Designing a minibinder against a Bet v I/Major latex protein domain

A phenylalanine on a helix near the target's C-terminus is the landmark of this site, touched by the strands, a loop and the helix of the 81-residue starting binder. The target is a Bet v I/Major latex protein domain-containing protein from Pentapetalae. All structures and outcomes here are computed, and none has been tested at the bench.

Target: MGVITCETNTISSIPPAKLFKASVLDADILIPKILPQAIKNVEILHGDGGVGTIKLITFGDGSQFKNMKQRVDGVDKENYTYNYTIIEGDALMDVLESISYNIKIEPYENGGSICKKTSTYHTKGDVQIKEEDIKAGKEKAIGLFKAIEAYLLANPDAY

Starting binder: MPFQQTTIRDDDDDGDTRTYTVYVYYDGDTLTFDIYDDDDDDDDRVRVYSFKFSIKVFPLLFLFFLFNFYFEMFVLKLIKN

Backbone model:
Amino acid sequence: MGVITCETNTISSIPPAKLFKASVLDADILIPKILPQAIKNVEILHGDGGVGTIKLITFGDGSQFKNMKQRVDGVDKENYTYNYTIIEGDALMDVLESISYNIKIEPYENGGSICKKTSTYHTKGDVQIKEEDIKAGKEKAIGLFKAIEAYLLANPDAY
Amino acid sequence: MPFQQTTIRDDDDDGDTRTYTVYVYYDGDTLTFDIYDDDDDDDDRVRVYSFKFSIKVFPLLFLFFLFNFYFEMFVLKLIKN
């Protein structure tokens, strides 16, 4: 019965239209191509990519999760906004009812972009973040980055 | 200037709020993560953790995707315990 909210601002030198195209419109094909150890496949179960589309996301071999279902809640190509919700999957870990996302890409300095992402984790109970969990999360995160780095060094033509 | 800044807010049923801020810096060679606990009664932030590692092989767009995926897995790990 709690809410965890993450607000993430990411700065990029990529112009807004190009970043939105790559990170939202083409992401289903692009992410499995460049990060297959993280996301193995994205399959549309229903819809055409617009509002109401249901996607099955299959995690790669580097993930502790198998899959999840994503629902598209909004796409605004003129204002570079994208809303979606994780509605099913073992990534919800029986402690989350859902995860909702709002992404907005805006112009930033020197022709670049700032990507504003709000992630809302709807918890089934009282979930608290503890300092020891931050340390454990850090160790896991470093391991994932190093695995991906090793893959890219061994496969220089992958992207 | 940080490549990415994330604020994580954990609101419980009693109205208590725990807040952490994560700054990520990338200078073309090294990713640096600075994590702060902002929910102390003190005006000054307390850095809980800092870590860094070298990543040299990425186009900017690839780094954007990589970091967003990694950060999501980090948040899920925090939720799981």
């Amino acid at each position: 019965m709690g809410v965890i909210t993450c607000e993430t601002n990411t700065i990029s030198s990529i112009p807004p239209a190009k970043l939105f195209k790559a990170s939202v419109l083409d992401a289903d094909i692009l992410i499995p191509k460049i990060l297959p150890q993280a996301i193995k496949n994205v399959e549309i179960l229903h819809g055409d990519g617009g509002v109401g589309t249901i996607k099955l996301i299959t995690f790669g071999d580097g993930s502790q999760f198998k899959n999840m279902k994503q629902r598209v809640d909004g796409v605004d190509k003129e204002n570079y906004t994208y809303n979606y919700t994780i509605i099913e999957g073992d990534a919800l870990m029986d402690v989350l009812e859902s995860i909702s996302y709002n992404i907005k890409i805006e112009p930033y300095e020197n022709g670049g972009s700032i990507c504003k992402k709000t992630s809302t984790y709807h918890t089934k109970g009282d979930v608290q973040i503890k300092e020891e969990d931050i340390k454990a999360g850090k160790e896991k995160a470093i391991g994932l980055f190093k695995a991906i780095e090793a893959y890219l060094l061994a496969n220089p033509d992958a992207y | 200037m940080p490549f990415q800044q994330t604020t994580i807010r954990d609101d419980d049923d009693d109205g208590d709020t725990r807040t952490y801020t994560v700054y990520v810096y990338y200078d073309g060679d090294t990713l640096t993560f600075d994590i702060y606990d902002d929910d102390d009664d003190d005006d000054d932030r307390v850095r809980v953790y800092s870590f860094k590692f070298s990543i040299k092989v990425f186009p900017l767009l690839f780094l954007f995707f990589l970091f967003n995926f990694y950060f999501e897995m980090f948040v899920l790990k925090l939720i799981k315990n």

That phenylalanine is target F145. The binder's first strand also pairs with the target's N-terminal strand. Mutations always refer to the binder, and each design is built on and compared with the running best, initially the starting binder.

The first design makes F65E and I79K in the helix. Binder F65 touches target S23, I31 and I34, while I79 nestles among target I4, M93, L96, Y121 and V127. Here's the takeaway for this pair: predicted binding deteriorates. The model cannot place the binder reliably, plausibly because charges land in two greasy patches. Both are dropped.

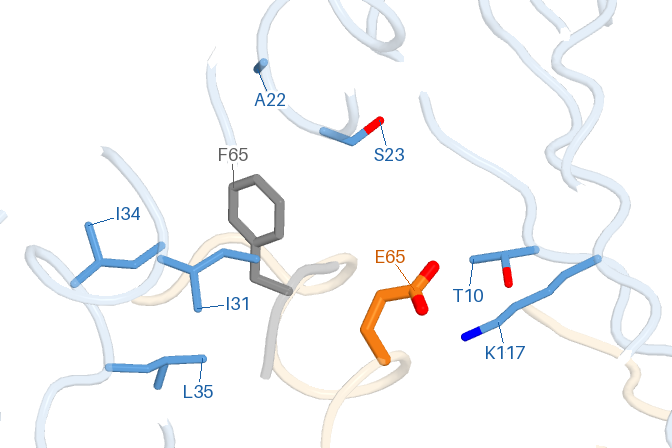
F65E laid onto the earlier pose near target S23, I31 and I34, with the old side chain gray, the new one orange and target residues blue. The close-ups each come from a single predicted structure, whose polar contacts are dashed; some don't hold up in repeat predictions, and the text doesn't count them.

F53R changes a fourth-strand residue lying against target I142 and F145. Here's my read on F53R: probably a gain in predicted affinity. The pose shifts, the arginine meets target L153, and binder R18 and Y20 find new contacts. The benefit may come from that reseating more than from any one contact. F53R is kept.

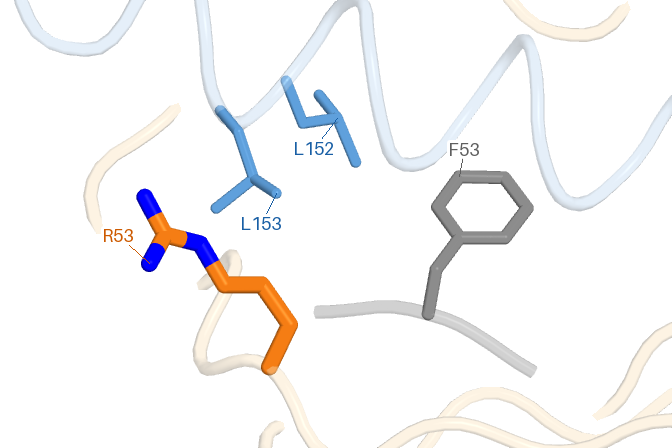
F53R near target L152 and L153, with the old binder laid onto the new pose.

Next come D10F and L60A. First-strand D10 touches target I4 and hydrogen-bonds to the target's I129 backbone, and helical L60 touches target I14. With both in place, the binder is predicted to outperform the running best. Each new residue still meets I4 or I14, and binder D11 regains its backbone pairing with target V3. A ring may suit the nonpolar I4 better than an acid does, though the credit can't be divided. Both carry forward.

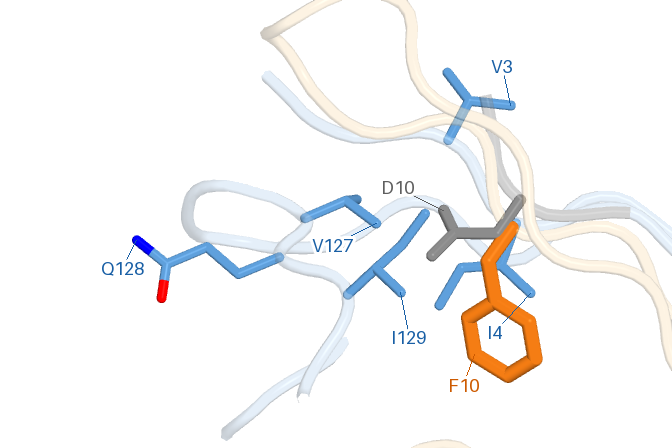
D10F beside target V3, I4 and I129.

D12Y and F62E follow. First-strand D12 lies along target V127, Q128 and I129, and helical F62 contacts target I34, L35, Y151, L152 and A158. Basically, the pair pushes predicted binding sharply downward. No trustworthy pose emerges. Losing the ring's nonpolar contacts may be too costly in this background, and neither mutation stays.

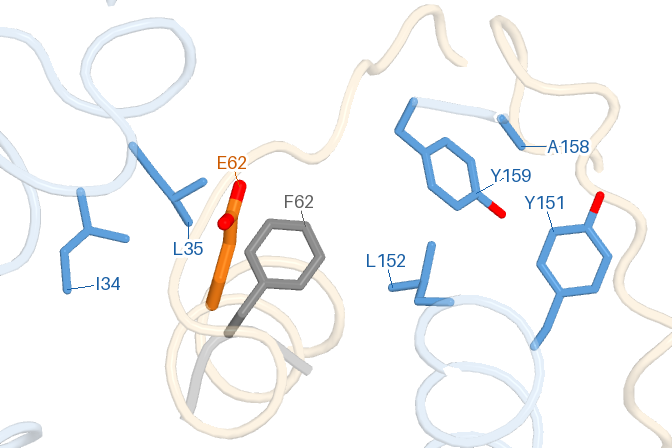
F62E among target I34, L35, Y151 and L152.

Another design combines D37R and K77N. Third-strand D37 only grazes target I134, and helical K77 rests against target K140. If these mutations are made, the binder is expected to bind better. The pose shifts, R37 forms a salt bridge with target E131, and N77 hydrogen-bonds to target Q64. Gaining a charge pair and removing a lysine from beside a lysine could both help. This becomes the running best.

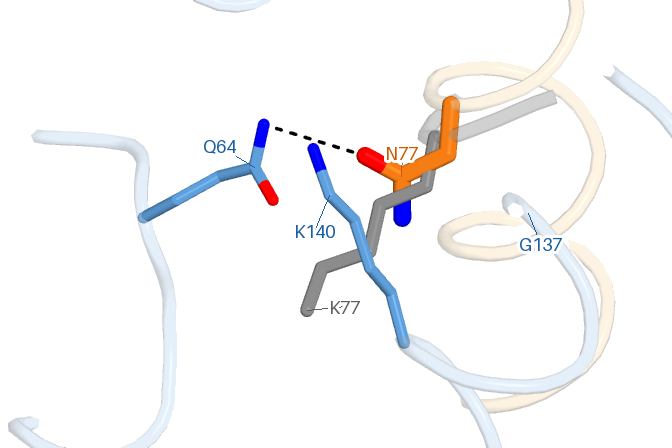
K77N with target Q64, G137 and K140.

Now D12Y and F62E return. Here D12 merely brushes target Q128, and F62 touches target I34, L35 and L152. Engineered into this running best, the mutations tighten modelled binding. Y12 meets target D126 and hydrogen-bonds to the target's V127 backbone, while E62 lies against target I34, L152 and Y159. The reversal suggests that the shifted pose leaves less to lose at these positions. Both are kept.

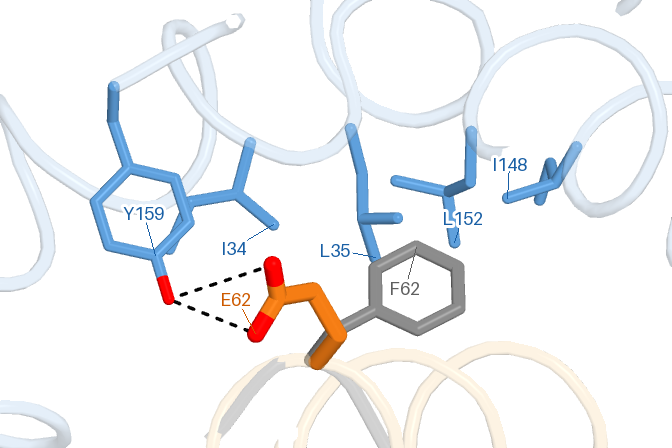
F62E beside target I34, L152 and Y159.

F64Q replaces a helix residue that contacts target T10, L19, S23 and C115. Here's the takeaway for F64Q: computed binding deteriorates. The glutamine holds on to T10 and L19 only, so the large nonpolar ring probably fills this pocket better. F64 stays.

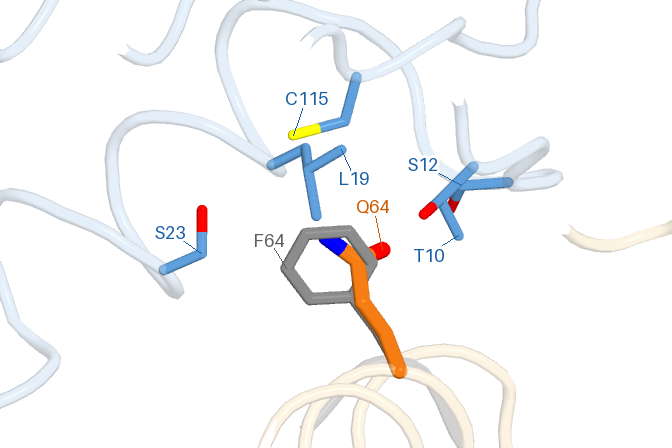
F64Q among target T10, L19, S23 and C115.

Y12F and R37E alter the residues that hydrogen-bond to the target's V127 backbone and pair with target E131, respectively. Here's my read on these: probably a loss in predicted affinity. F12 moves to target I129 and I134, E37 scarcely reaches target K138, and the first strand slips register. An acid replacing E131's partner is a likely contributor. Neither is retained.

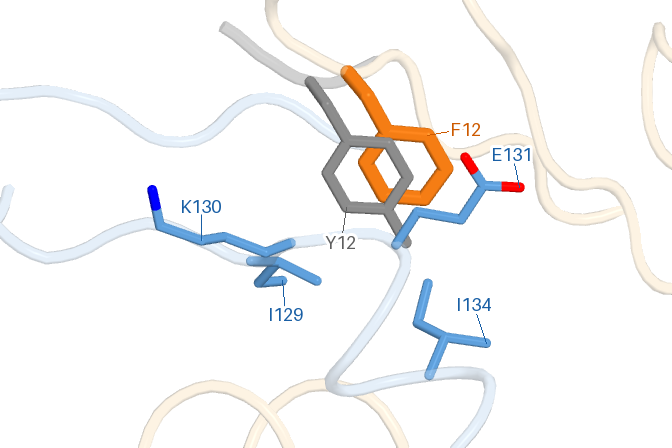
Y12F near target I129, E131 and I134, with the old binder laid onto the new pose.

The next pair is V48F and E72S. Fourth-strand V48 touches target E131, and helical E72 hydrogen-bonds to target Y101 and Y121. With these in place, the binder is predicted to underperform the running best by far. F48 meets target I134, S72 loses both hydrogen bonds, and binder Y20 and R37 lose contacts with E131. Serine seems too short to reach the tyrosines, though the bulkier F48 may share the blame. Both are discarded.

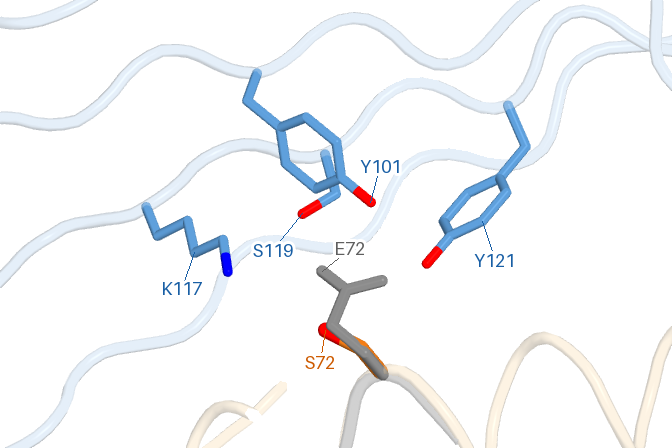
E72S near target Y101, K117 and Y121.

Y20K comes with F64T. Second-strand Y20 hydrogen-bonds to target E131 and touches target I134, while F64 occupies its pocket by target L19. Basically, these push modelled binding steeply downward. The pose shifts, K20 only skims target I134 and K138, and T64 hardly reaches target T10. Losing both rings likely leaves too little packing, and the running best stands.

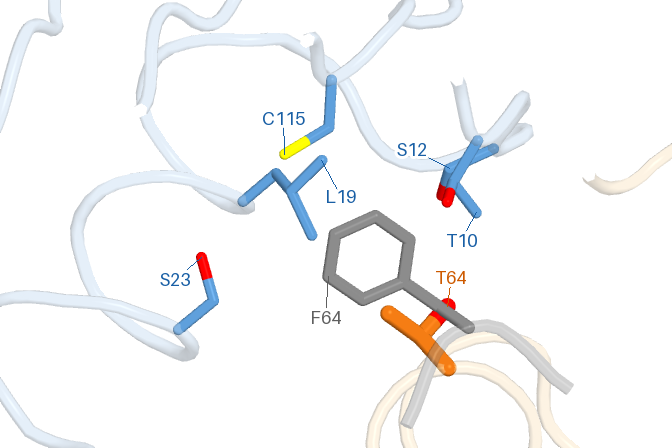
F64T near target T10, L19, S23 and C115.

Then come D11G and F51M. D11 pairs through its backbone with target V3, and fourth-strand F51 leans on target I142. If both are made, the binder is expected to bind much worse. G11 pairs with target G2 and V3, but M51 gives up I142 and binder Y12 loses its hold on target D126 and V127. Glycine's flexibility or the missing ring could be responsible. Both are set aside.

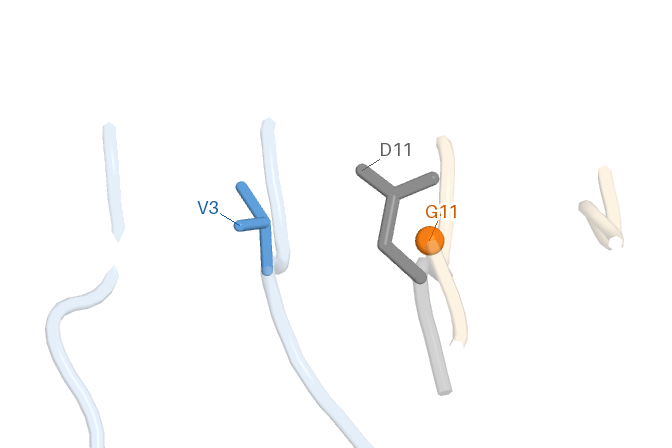
D11G beside target V3, with the old binder laid onto the new pose.

Q5A is paired with L61D. First-strand Q5 makes a backbone hydrogen bond with target N9, and helical L61 touches target I14, A22 and I34. Engineered into the running best, they loosen predicted binding. A5 preserves the backbone bond, whereas D61 makes only glancing contact. A short acid in a nonpolar patch is the likelier culprit, and neither is kept.

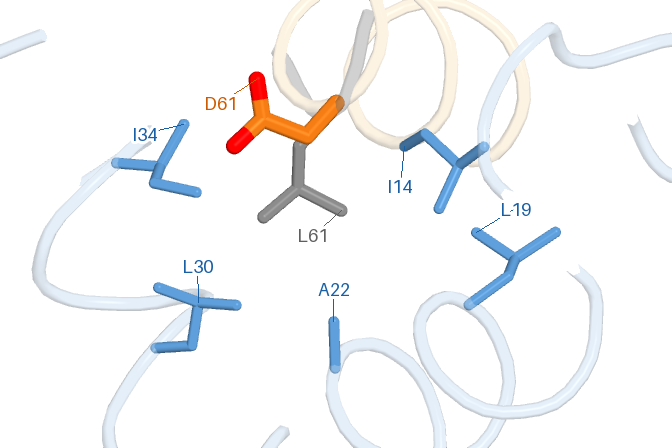
L61D among target I14, A22 and I34.

F51L and N77M change the ring on target I142 and the amide bonded to target Q64. Here's the takeaway for these two: predicted binding deteriorates badly. L51 meets target F145 instead, and M77 still touches target K140 but loses the hydrogen bond. Either loss could matter, and both mutations are dropped.

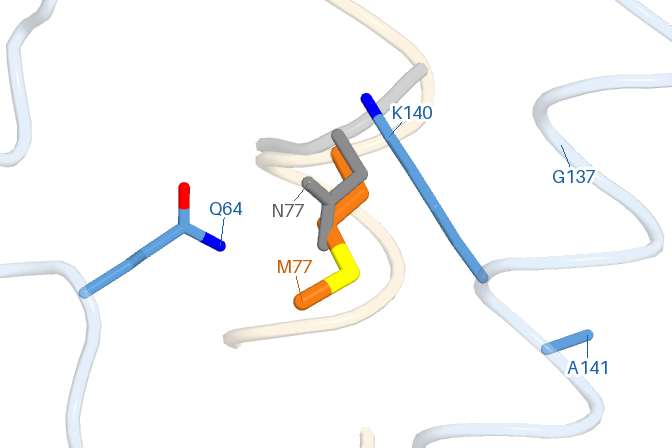
N77M near target Q64, G137 and K140.

Y12L and E62R are next. Y12 engages target D126 and V127, and E62 touches target I34, L152 and Y159. Here's my read on this design: probably a loss in computed affinity. R62 keeps those contacts and adds hydrogen bonds to the target's P156 and Y159 backbone, but L12 finds no lasting partner and binder D13 lets go of D126. That points to the missing tyrosine, without proving it. The running best is unchanged.

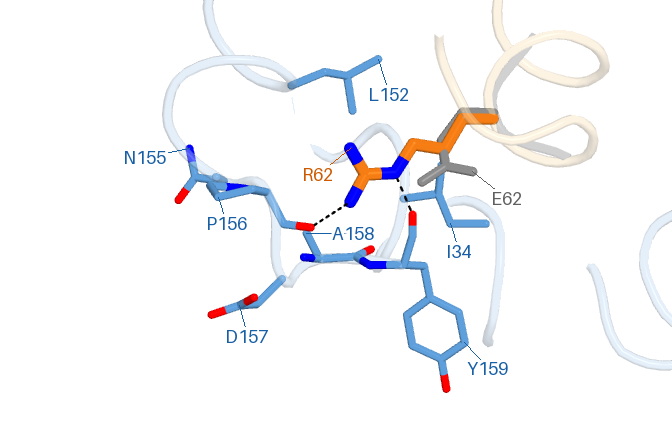
E62R near target I34, L152, P156 and Y159.

Y70F, M73E and K80A all fall in the helix. Y70 hydrogen-bonds to target K138 and touches target A141, I142 and F145. M73 contacts target F65 and L144, and K80 touches target M93 near target K140. With the trio in place, the binder is predicted to outperform the running best. F70 keeps the nonpolar contacts while binder Y49 takes over the bond to K138. E73 adds a hydrogen bond to the target's Q64 backbone, and A80 retains M93 without facing K140 with a like charge. Any of these could help, and all carry forward.

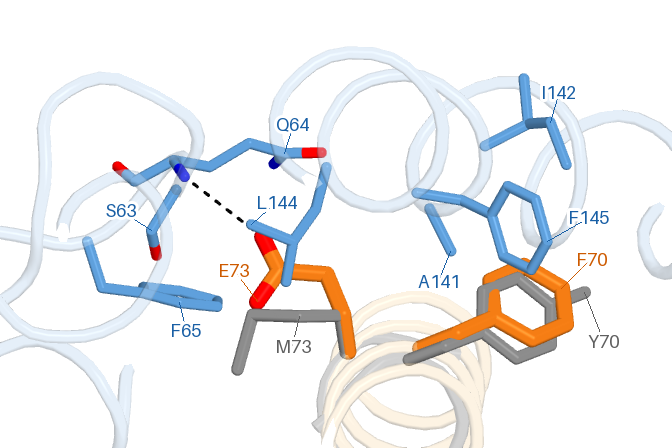
Y70F and M73E with target Q64, F65, A141, I142 and F145.

L78M swaps a helix residue resting on target I129 and I134. Basically, L78M pushes predicted binding nowhere. Methionine touches the same isoleucines, suggesting that either nonpolar side chain will do. L78 stays.

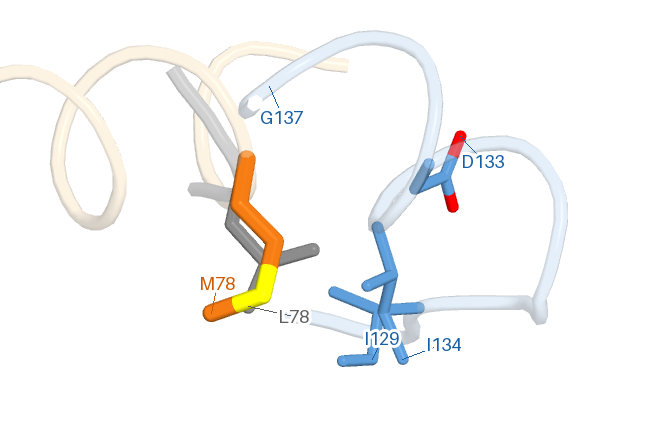
L78M beside target I129 and I134.

Y49D is then combined with L78M. Fourth-strand Y49 lies across target I134, K135 and K138, hydrogen-bonding to K138, while L78 sits as before. If both are made, the binder is expected to bind worse. D49 forms a salt bridge with K138 but loses I134 and K135, and M78 adds target D133. Since L78M alone makes little difference, Y49D is the probable cause, with a charge pair failing to replace the ring's broad contact. Neither stays.

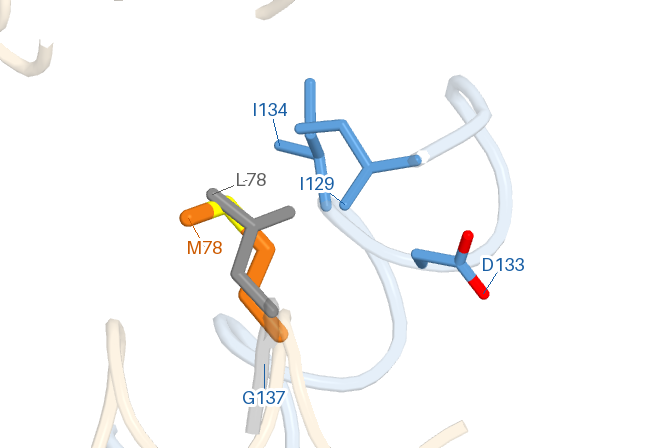
L78M near target I129, D133 and I134.

Y20F and F69R make up another design. Y20 touches target I129 and hydrogen-bonds to target E131, and helical F69 contacts target I31, L35, A38 and I39. Engineered into the running best, the mutations loosen modelled binding. F20 lacks the hydroxyl for E131, and R69 keeps only L35 and A38. The lost bond and a charge in a greasy patch are both plausible costs, and both mutations are dropped.

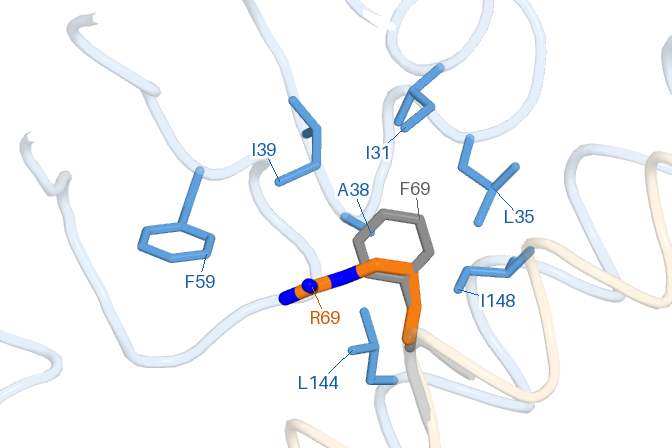
F69R among target I31, L35, A38 and I39.

The overall best carries D10F, D12Y, D37R, F53R, L60A, F62E, Y70F, M73E, K77N and K80A. It is predicted to bind far better than the starting binder, with a confidently modelled interface.

Final binder: MPFQQTTIRFDYDDGDTRTYTVYVYYDGDTLTFDIYRDDDDDDDRVRVYSFKRSIKVFPALELFFLFNFFFEEFVLNLIAN

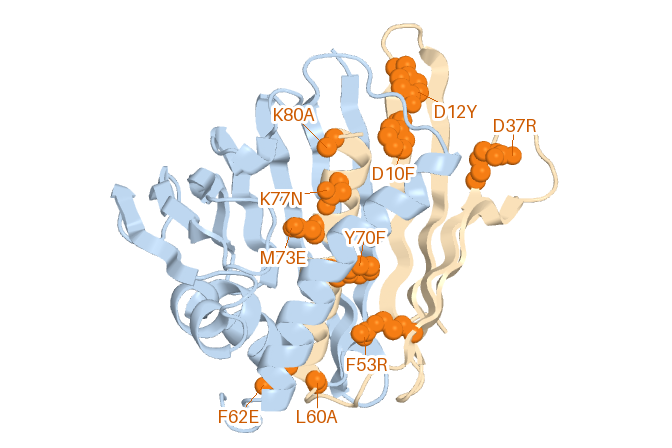
The whole final complex, with the target pale blue, the binder pale orange and side chains that differ from the start as orange spheres.

So what does this target want? The predictions favor a first strand paired with the target from V3 to I11, alongside a helix with large nonpolar side chains at binder positions 61, 64, 65, 69 and 79. Binder position 78 takes leucine or methionine. Around target I134, K138, I142 and F145, they favor rings at binder 49, 51 and 70, but arginine at 53. The favored polar partners are binder Y12 for the target's V127 backbone, Y20 and R37 for target E131, E72 for target Y101 and Y121, and E73 and N77 for target Q64. Most of these preferences come from combined mutations, with F53R and F64 the clearest cases.

The predictions argue against putting charges in the helix's greasy patches, shrinking F64, or giving up the tyrosines at binder 12, 20 and 49. They also caution against judging a mutation in only one background, since D12Y with F62E goes from a large predicted loss to a gain once D37R and K77N are present.